# Substitutions in a nanobody against a Eubacteriales methyltransferase domain

The target, a methyltransferase type 11 domain-containing protein from Eubacteriales (possibly one domain of it): MLSDADASFDSVISNGSLHEWEKPLCAFEEIHRVLRPGGRYCITDLRRDIYPVIKKLMYYTTQPKAMRAGMITSLMAAYTVCEITELLRNSALCGAAVTCDLFGLCISGKKE

The starting nanobody: EVQLVESGGGLVQAGGSLRLSCVASGISIDLGFIAWYRQPPGNERDWVATIFLGGPLIADSVKGRFTVSRDNAKNTLYLQMNSLEPEDTATYYCWDFLYDIWGQGTLVTVSS

The site is mostly helical, with residues numbered sequentially along each chain rather than by an antibody scheme. Target Lys55, Lys56 and loop residue Arg48 supply positive charge, Tyr59 and Tyr60 offer aromatic rings, and Pro52, Ile72, Leu75 and Met76 provide nonpolar surface. The nanobody meets them with all three CDR loops and its framework residues Tyr37 and Trp102.

Every structure and binding effect here is computed, not measured. Each trial alters the working design, the best so far, which begins as the starting nanobody.

## p.Leu53Val + p.Leu98Pro

Hypothetically, would p.Leu53Val + p.Leu98Pro make this binder worse or better? Neither, by prediction, so the working design stays.

In CDR2, Val53 rests against target Tyr60 as leucine did. In CDR3, Pro98 gives up packing on target Lys55 but keeps the backbone hydrogen bond to it and still touches target Pro52 and Lys56. The pose shifts, yet the smaller nonpolar residues appear to do much the same job.

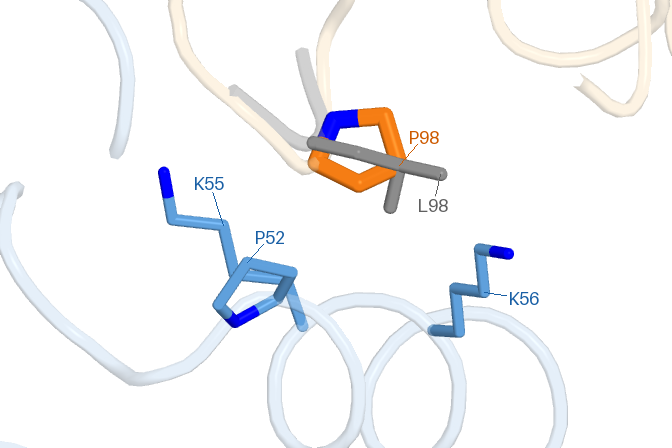
p.Leu98Pro beside target Pro52, Lys55 and Lys56, with the old side chain gray, the new one orange and target residues blue. Here and below, any dashes link polar atoms that lie close in one sampled model; the description keeps to bonds found in a majority of the models.

## p.Trp95Leu + p.Asp100Tyr

What is the verdict on p.Trp95Leu + p.Asp100Tyr: tighter, looser or the same? Looser, in the prediction.

In CDR3, Trp95 covers target Ile72 and Met76, while Asp100 forms a salt bridge with target Arg48. Leucine offers less surface and tyrosine has no charge. Either change could matter, but the variant has no reliable pose to inspect.

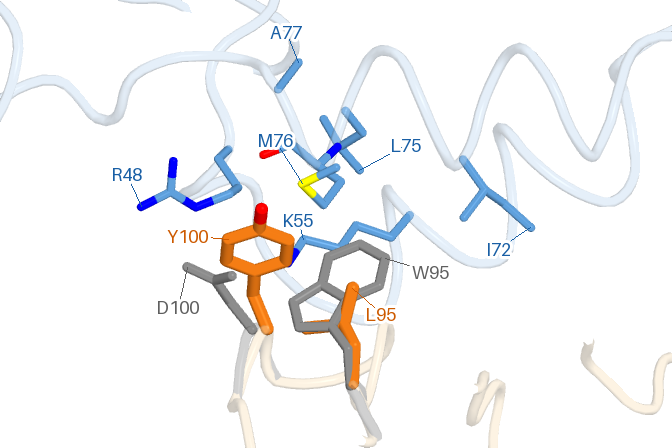
p.Trp95Leu + p.Asp100Tyr laid onto the earlier pose, near target Arg48, Ile72 and Met76.

## p.Phe52Ile + p.Phe97Gln

Is p.Phe52Ile + p.Phe97Gln positive, negative or null for predicted affinity? Negative, most likely.

CDR2's Phe52 lies against target Tyr59 and Ile72, and CDR3's Phe97 against target Lys55, Met71, Ile72 and Leu75. The new contacts are uncertain, but a polar glutamine plausibly suits that greasy patch poorly.

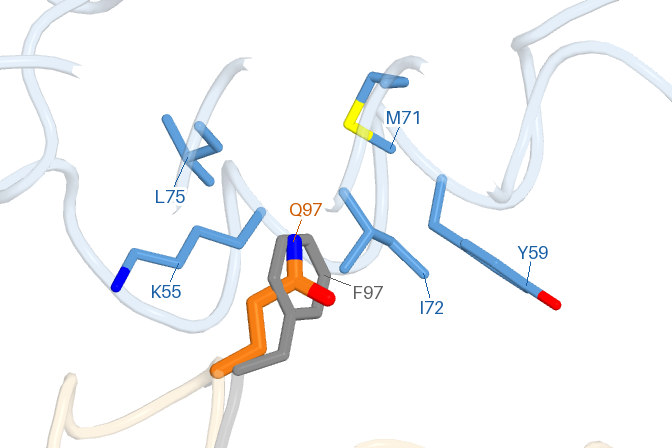
p.Phe97Gln laid onto the earlier pose, among target Lys55, Met71, Ile72 and Leu75.

## p.Ser28Asp + p.Phe33Pro + p.Leu57Asp + p.Leu98Phe

Is p.Ser28Asp + p.Phe33Pro + p.Leu57Asp + p.Leu98Phe an upgrade or a downgrade? A predicted downgrade.

Binder Ser28 has no lasting contact and Leu57 only grazes target Ala69. CDR1's Phe33, however, spans target Lys56, Tyr59 and Tyr60, and binder Leu98 also sits in the interface. Those two are the likelier suspects, though no dependable pose emerges.

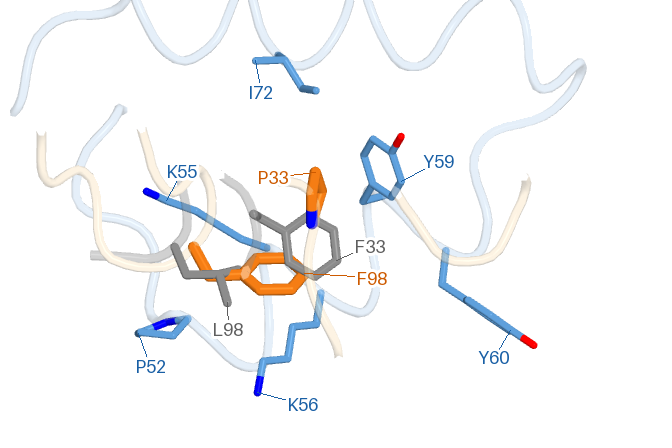
p.Phe33Pro + p.Leu98Phe near target Lys55, Lys56, Tyr59 and Tyr60.

## p.Phe52Tyr + p.Leu53Ile + p.Pro56Thr + p.Leu98Phe

Does p.Phe52Tyr + p.Leu53Ile + p.Pro56Thr + p.Leu98Phe undermine what the working design does well? Yes, predicted binding weakens.

Binder Phe52 gains a hydroxyl, Leu53 changes its branching beside target Tyr60, and Leu98 grows into a ring. Binder Pro56 has no steady contact but may shape CDR2. With the placement unresolved, no single substitution can be blamed.

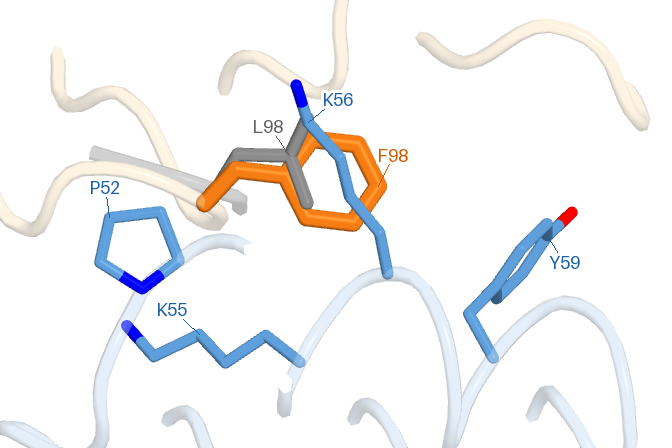
p.Leu98Phe near target Pro52, Lys55, Lys56 and Tyr59.

## p.Phe33Tyr + p.Leu98Tyr + p.Tyr99Ser + p.Asp100Val

Would p.Phe33Tyr + p.Leu98Tyr + p.Tyr99Ser + p.Asp100Val make binding worse or better? Worse, according to the model.

Serine lacks the ring that binder Tyr99 sets against target Pro52, and valine cannot form a salt bridge with target Arg48. The two new tyrosines add bulk and hydroxyls near target Lys56. The pose is too uncertain to separate these effects.

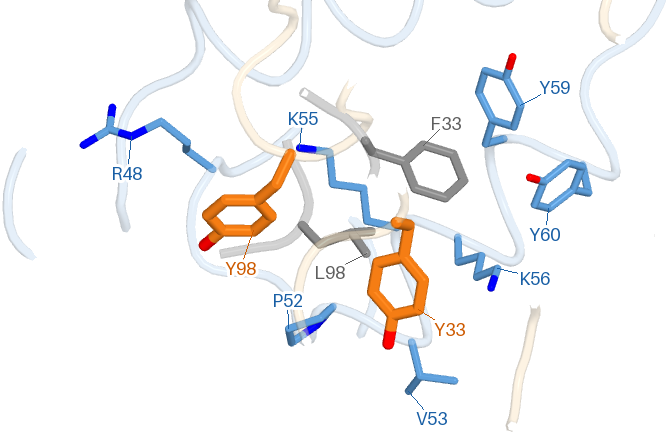
p.Phe33Tyr + p.Leu98Tyr near target Pro52, Lys56, Tyr59 and Tyr60.

## p.Leu53Asp

Does p.Leu53Asp bind tighter, looser or the same? Tighter, by prediction, and it becomes the working design.

Binder Asp53 still lies against target Tyr60, and elsewhere binder Asp30 gains a salt bridge with target Lys56. An extra negative charge may suit this lysine- and arginine-rich face, although the substituted residue's own contacts do not explain the gain.

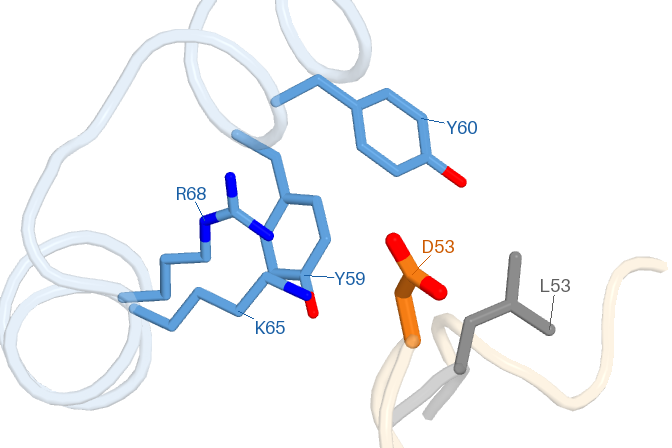
p.Leu53Asp near target Tyr59, Tyr60, Lys65 and Arg68.

## p.Phe33Gln + p.Phe52Pro + p.Phe97Ile + p.Leu98Arg

How does p.Phe33Gln + p.Phe52Pro + p.Phe97Ile + p.Leu98Arg rate for predicted affinity? Strongly negative, most likely.

Three binder rings that together cover target Tyr59, Tyr60 and Ile72 disappear at once. Binder Arg98 also brings positive charge toward target Lys55 and Lys56. Lost packing and repulsion are both plausible, with no trustworthy pose to decide.

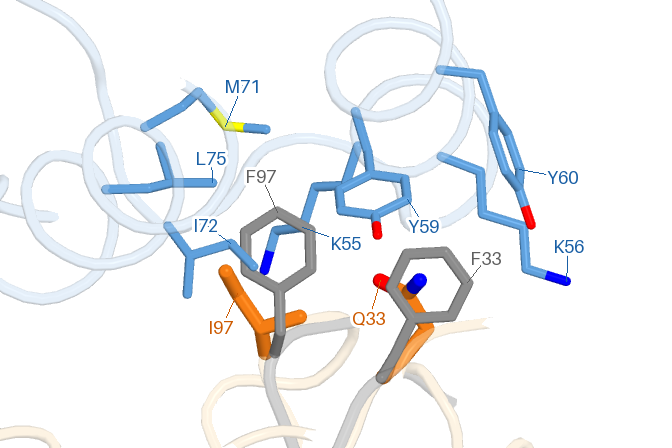
p.Phe33Gln + p.Phe97Ile laid onto the earlier pose, near target Tyr59, Tyr60, Ile72 and Leu75.

## p.Phe33Pro + p.Asp53Leu + p.Ile58Tyr + p.Leu98Phe

For binding, is p.Phe33Pro + p.Asp53Leu + p.Ile58Tyr + p.Leu98Phe an upgrade or a downgrade? A large predicted downgrade.

This undoes the favorable Asp53 and changes both binder residues that pack against target Lys56. Binder Ile58 has no regular contact to lose. The reversal probably contributes, but the variant cannot be placed reliably.

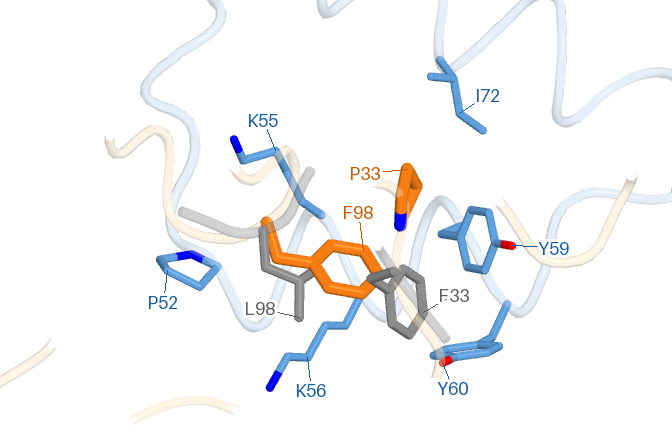
p.Phe33Pro + p.Leu98Phe near target Lys56, Tyr59, Tyr60 and Ile72.

## p.Phe33Pro

Does p.Phe33Pro alone undermine the working design? Yes, it is predicted to bind less well.

Binder Pro33 keeps target Tyr59 and reaches Ile72, but leaves Lys56 and Tyr60. New hydrogen bonds join the binder's Leu31 backbone to target Tyr60 and its Asp53 to target Tyr59. These apparently fail to offset the losses, which include binder Asp30's salt bridge, Trp47's packing on target Ala69 and Trp95's on target Ile72.

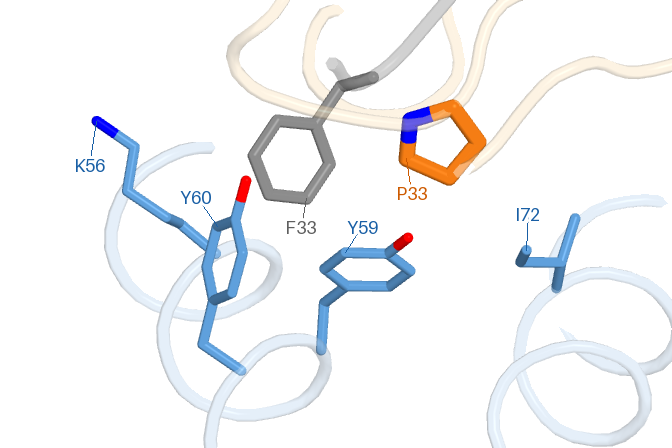
p.Phe33Pro among target Lys56, Tyr59, Tyr60 and Ile72.

## p.Phe33Ser + p.Leu98Arg

Hypothetically, would p.Phe33Ser + p.Leu98Arg leave the binder worse or better? Much worse, the prediction says.

Serine is too small to replace binder Phe33 across target Tyr59 and Tyr60, and arginine again enters a position beside target lysines. Both explanations are inferences, since no clear pose forms.

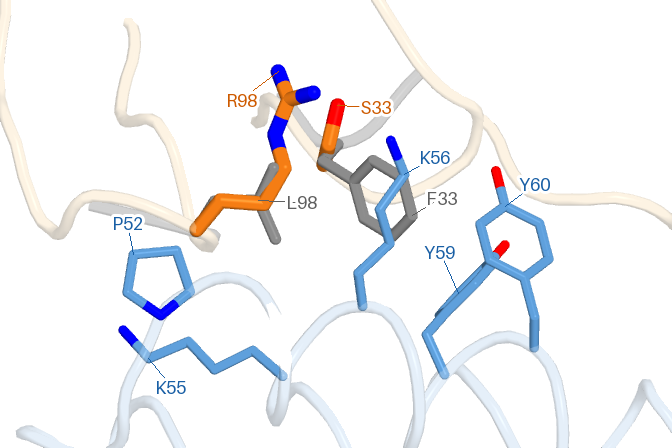
p.Phe33Ser + p.Leu98Arg near target Lys55, Lys56, Tyr59 and Tyr60.

## p.Leu98Phe

What is the verdict on p.Leu98Phe alone: tighter, looser or the same? Far looser, as modelled.

Binder Leu98 fits against target Pro52 and Lys56, with a backbone hydrogen bond to Lys55. Phenylalanine leaves the pose unsettled. Its ring may lack room in this particular background, where binder Phe33 already occupies the surface around target Lys56.

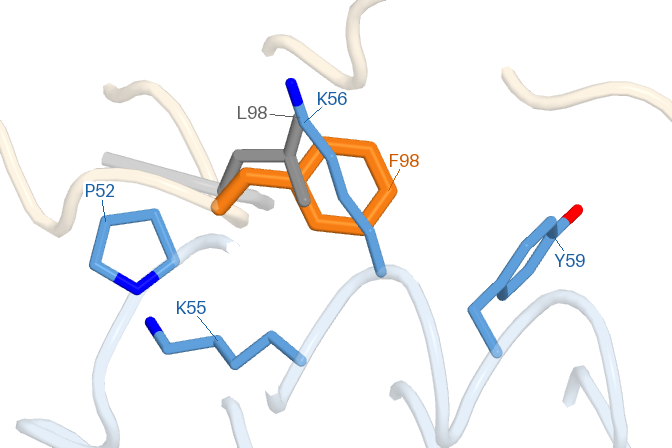
p.Leu98Phe beside target Pro52, Lys55, Lys56 and Tyr59.

## p.Phe97Tyr + p.Asp100Leu

Is p.Phe97Tyr + p.Asp100Leu positive, negative or null for computed affinity? Very negative, most likely.

Tyrosine adds a hydroxyl where binder Phe97 meets nonpolar target Met71, Ile72 and Leu75. Leucine removes the charge that pairs with target Arg48. Either could be costly, and the doubtful pose cannot distinguish them.

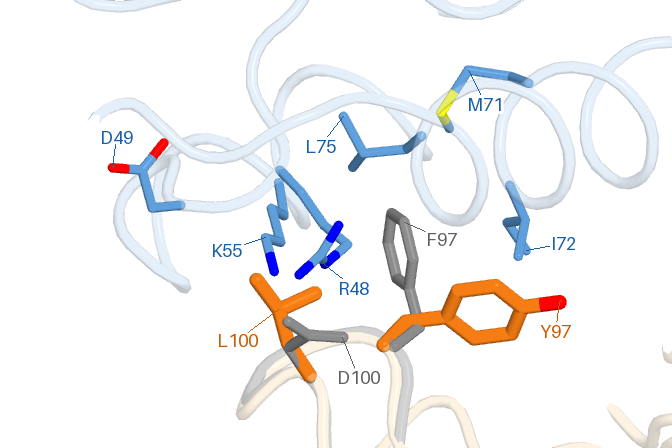
p.Phe97Tyr + p.Asp100Leu laid onto the earlier pose, near target Arg48, Met71, Ile72 and Leu75.

## p.Phe33Gly

Is p.Phe33Gly an upgrade or a downgrade? A downgrade in predicted binding.

Glycine has no side chain to lay against target Lys56, Tyr59 and Tyr60, and it may loosen CDR1. No convincing pose results. Together with the proline trial, this suggests that the working design relies on a ring covering that surface.

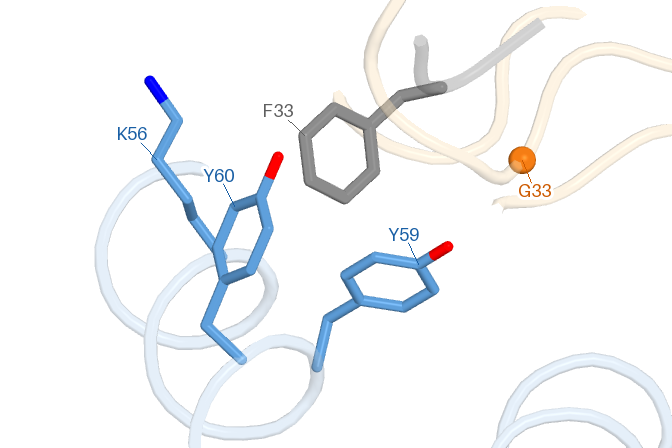
p.Phe33Gly beside target Lys56, Tyr59 and Tyr60.

## p.Phe52Tyr + p.Phe97Leu

Does p.Phe52Tyr + p.Phe97Leu undermine the working design's strengths? No, it is predicted to build on them, and both substitutions are kept.

The pose shifts. Binder Tyr52 retains target Tyr59 and Ile72 and adds Arg68 and Ala69. Binder Leu97 keeps target Leu75 and the backbone hydrogen bond to Lys55, trading its other packing for target Arg48 and Met76. Binder Asp53 now packs against and hydrogen bonds to target Tyr59.

Binder Phe33 exchanges target Tyr60 for Lys55, while binder Trp47 and Trp95 lose target Ala69 and Ile72, respectively. A better-seated CDR2 may outweigh those losses, but the credit belongs to the pair.

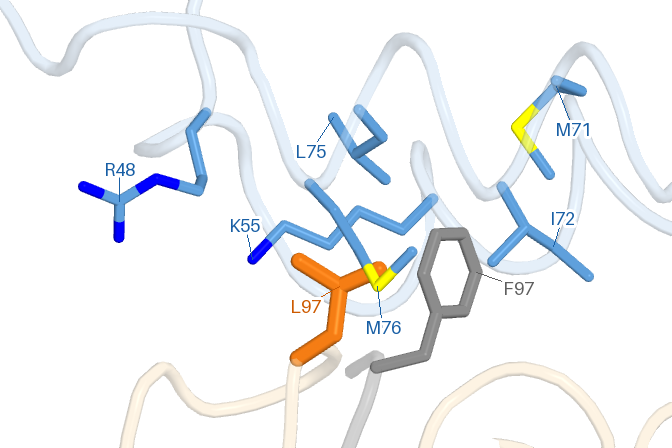
p.Phe97Leu among target Arg48, Lys55, Leu75 and Met76.

## p.Asp30Asn + p.Leu31Ile + p.Asp53Gln + p.Leu97Lys

Would p.Asp30Asn + p.Leu31Ile + p.Asp53Gln + p.Leu97Lys make binding worse or better? Far worse, by prediction.

In the working design, Asp30 and Asp53 form salt bridges with target Lys56 and Arg68, respectively, and neutral amides can make neither. Binder Lys97 adds positive charge near target Arg48 and Lys55, while Leu31 only brushes target Tyr59. Charge mismatch is a reasonable inference, though the pose is indeterminate.

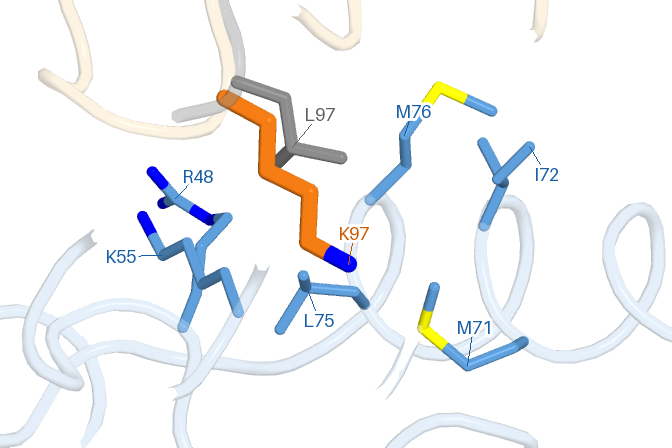
p.Leu97Lys laid onto the earlier pose, near target Arg48, Lys55, Leu75 and Met76.

## p.Leu31Ser + p.Phe33Pro + p.Leu97Pro + p.Leu98Phe

Does p.Leu31Ser + p.Phe33Pro + p.Leu97Pro + p.Leu98Phe bind tighter, looser or the same? Tighter, in the model, and all four enter the working design.

Binder Pro33 settles against target Tyr59 and Ile72, while binder Phe98 spreads over target Lys55, Lys56, Tyr59 and Tyr60. Binder Pro97 retains only its backbone hydrogen bond to target Lys55, and binder Trp95 picks up target Leu75. The binder's Ser31 and Gly32 backbone hydrogen bond to target Tyr60, and its Tyr99 to target Lys56. Lost are binder Asp30's salt bridge, Tyr52's packing on target Tyr59 and Leu57's on target Ala69.

Phe98 seems to take over the surface that Phe33 vacates. That exchange cannot be the whole explanation, since Pro33 and Phe98 appear together in two earlier losing variants. The other substitutions or the altered background probably matter too.

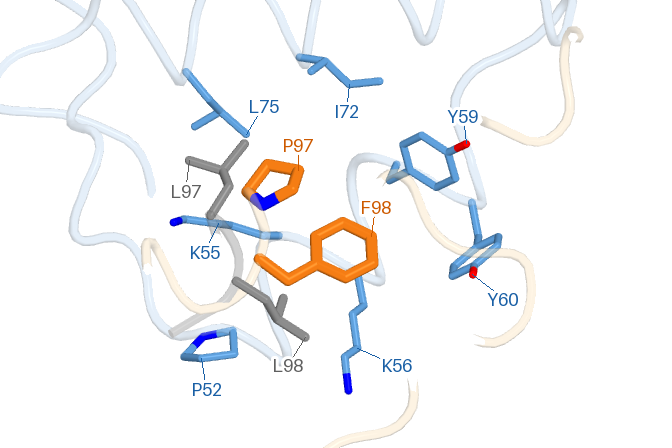
p.Leu97Pro + p.Leu98Phe near target Lys55, Lys56, Tyr59, Tyr60 and Leu75.

## p.Pro33Leu + p.Leu57Asn + p.Phe98Leu + p.Tyr99Gly

How does p.Pro33Leu + p.Leu57Asn + p.Phe98Leu + p.Tyr99Gly rate for predicted affinity? Heavily negative, most likely.

In a shifted pose, binder Leu33 adds target Ala69, which Asn57, like its predecessor, hardly touches. Binder Leu98 gains target Ile72 but abandons Lys56 and Tyr60, and binder Gly99 loses target Pro52 and Lys56. Both CDR1 hydrogen bonds to target Tyr60 go, as does binder Tyr37's contact with target Met76. New contacts from binder Tyr52 to target Ala66 and binder Asp100 to target Met76 apparently cannot compensate.

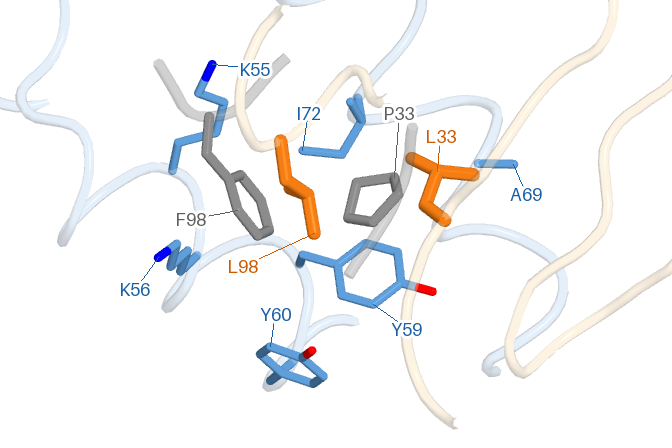
p.Pro33Leu + p.Phe98Leu near target Lys56, Tyr59, Tyr60, Ala69 and Ile72.

## The resulting design

The best design carries p.Leu31Ser + p.Phe33Pro + p.Phe52Tyr + p.Leu53Asp + p.Phe97Pro + p.Leu98Phe. It is predicted to bind far better than the starting nanobody, with moderate confidence in the interface.

Its sequence: EVQLVESGGGLVQAGGSLRLSCVASGISIDSGPIAWYRQPPGNERDWVATIYDGGPLIADSVKGRFTVSRDNAKNTLYLQMNSLEPEDTATYYCWDPFYDIWGQGTLVTVSS

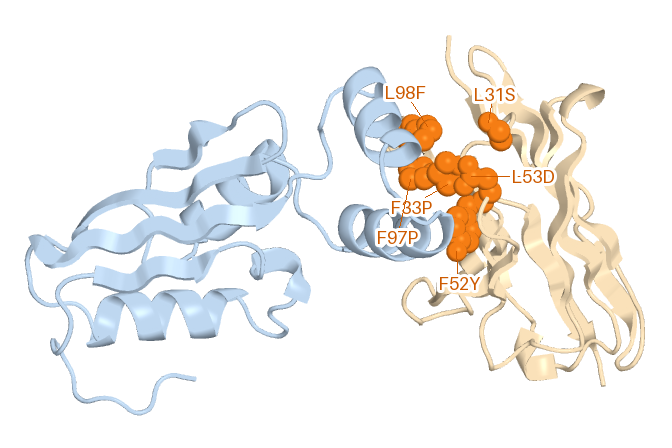
The whole final complex, with the target pale blue, the binder pale orange and side chains that differ from the start as orange spheres.

## What this target wants from a binder

The predictions favor an aromatic ring across target Lys56, Tyr59 and Tyr60. Binder Phe33 supplies it at first, and Phe98 does so in the best design, alongside small prolines at 33 and 97. Binder Ser31 and Gly32 hydrogen bond to target Tyr60, Tyr99 holds target Pro52 and Lys56, and the backbone at 97 and 98 engages target Lys55.

They also favor aspartates at binder positions 53 and 100, facing target Arg68 and Arg48. Large aromatics cover the nonpolar surface: binder Tyr52 on target Ala69 and Ile72, Trp95 on target Leu75 and Met76, and Tyr37 and Trp102 on target Met76.

The predictions disfavor positive or polar side chains at binder 97 and 98, and replacing the aspartates, Trp95 or Tyr99, though that evidence comes from combined substitutions. Shrinking Phe33 alone or enlarging Leu98 alone is also disfavored, so these positions are best designed together with their neighbors.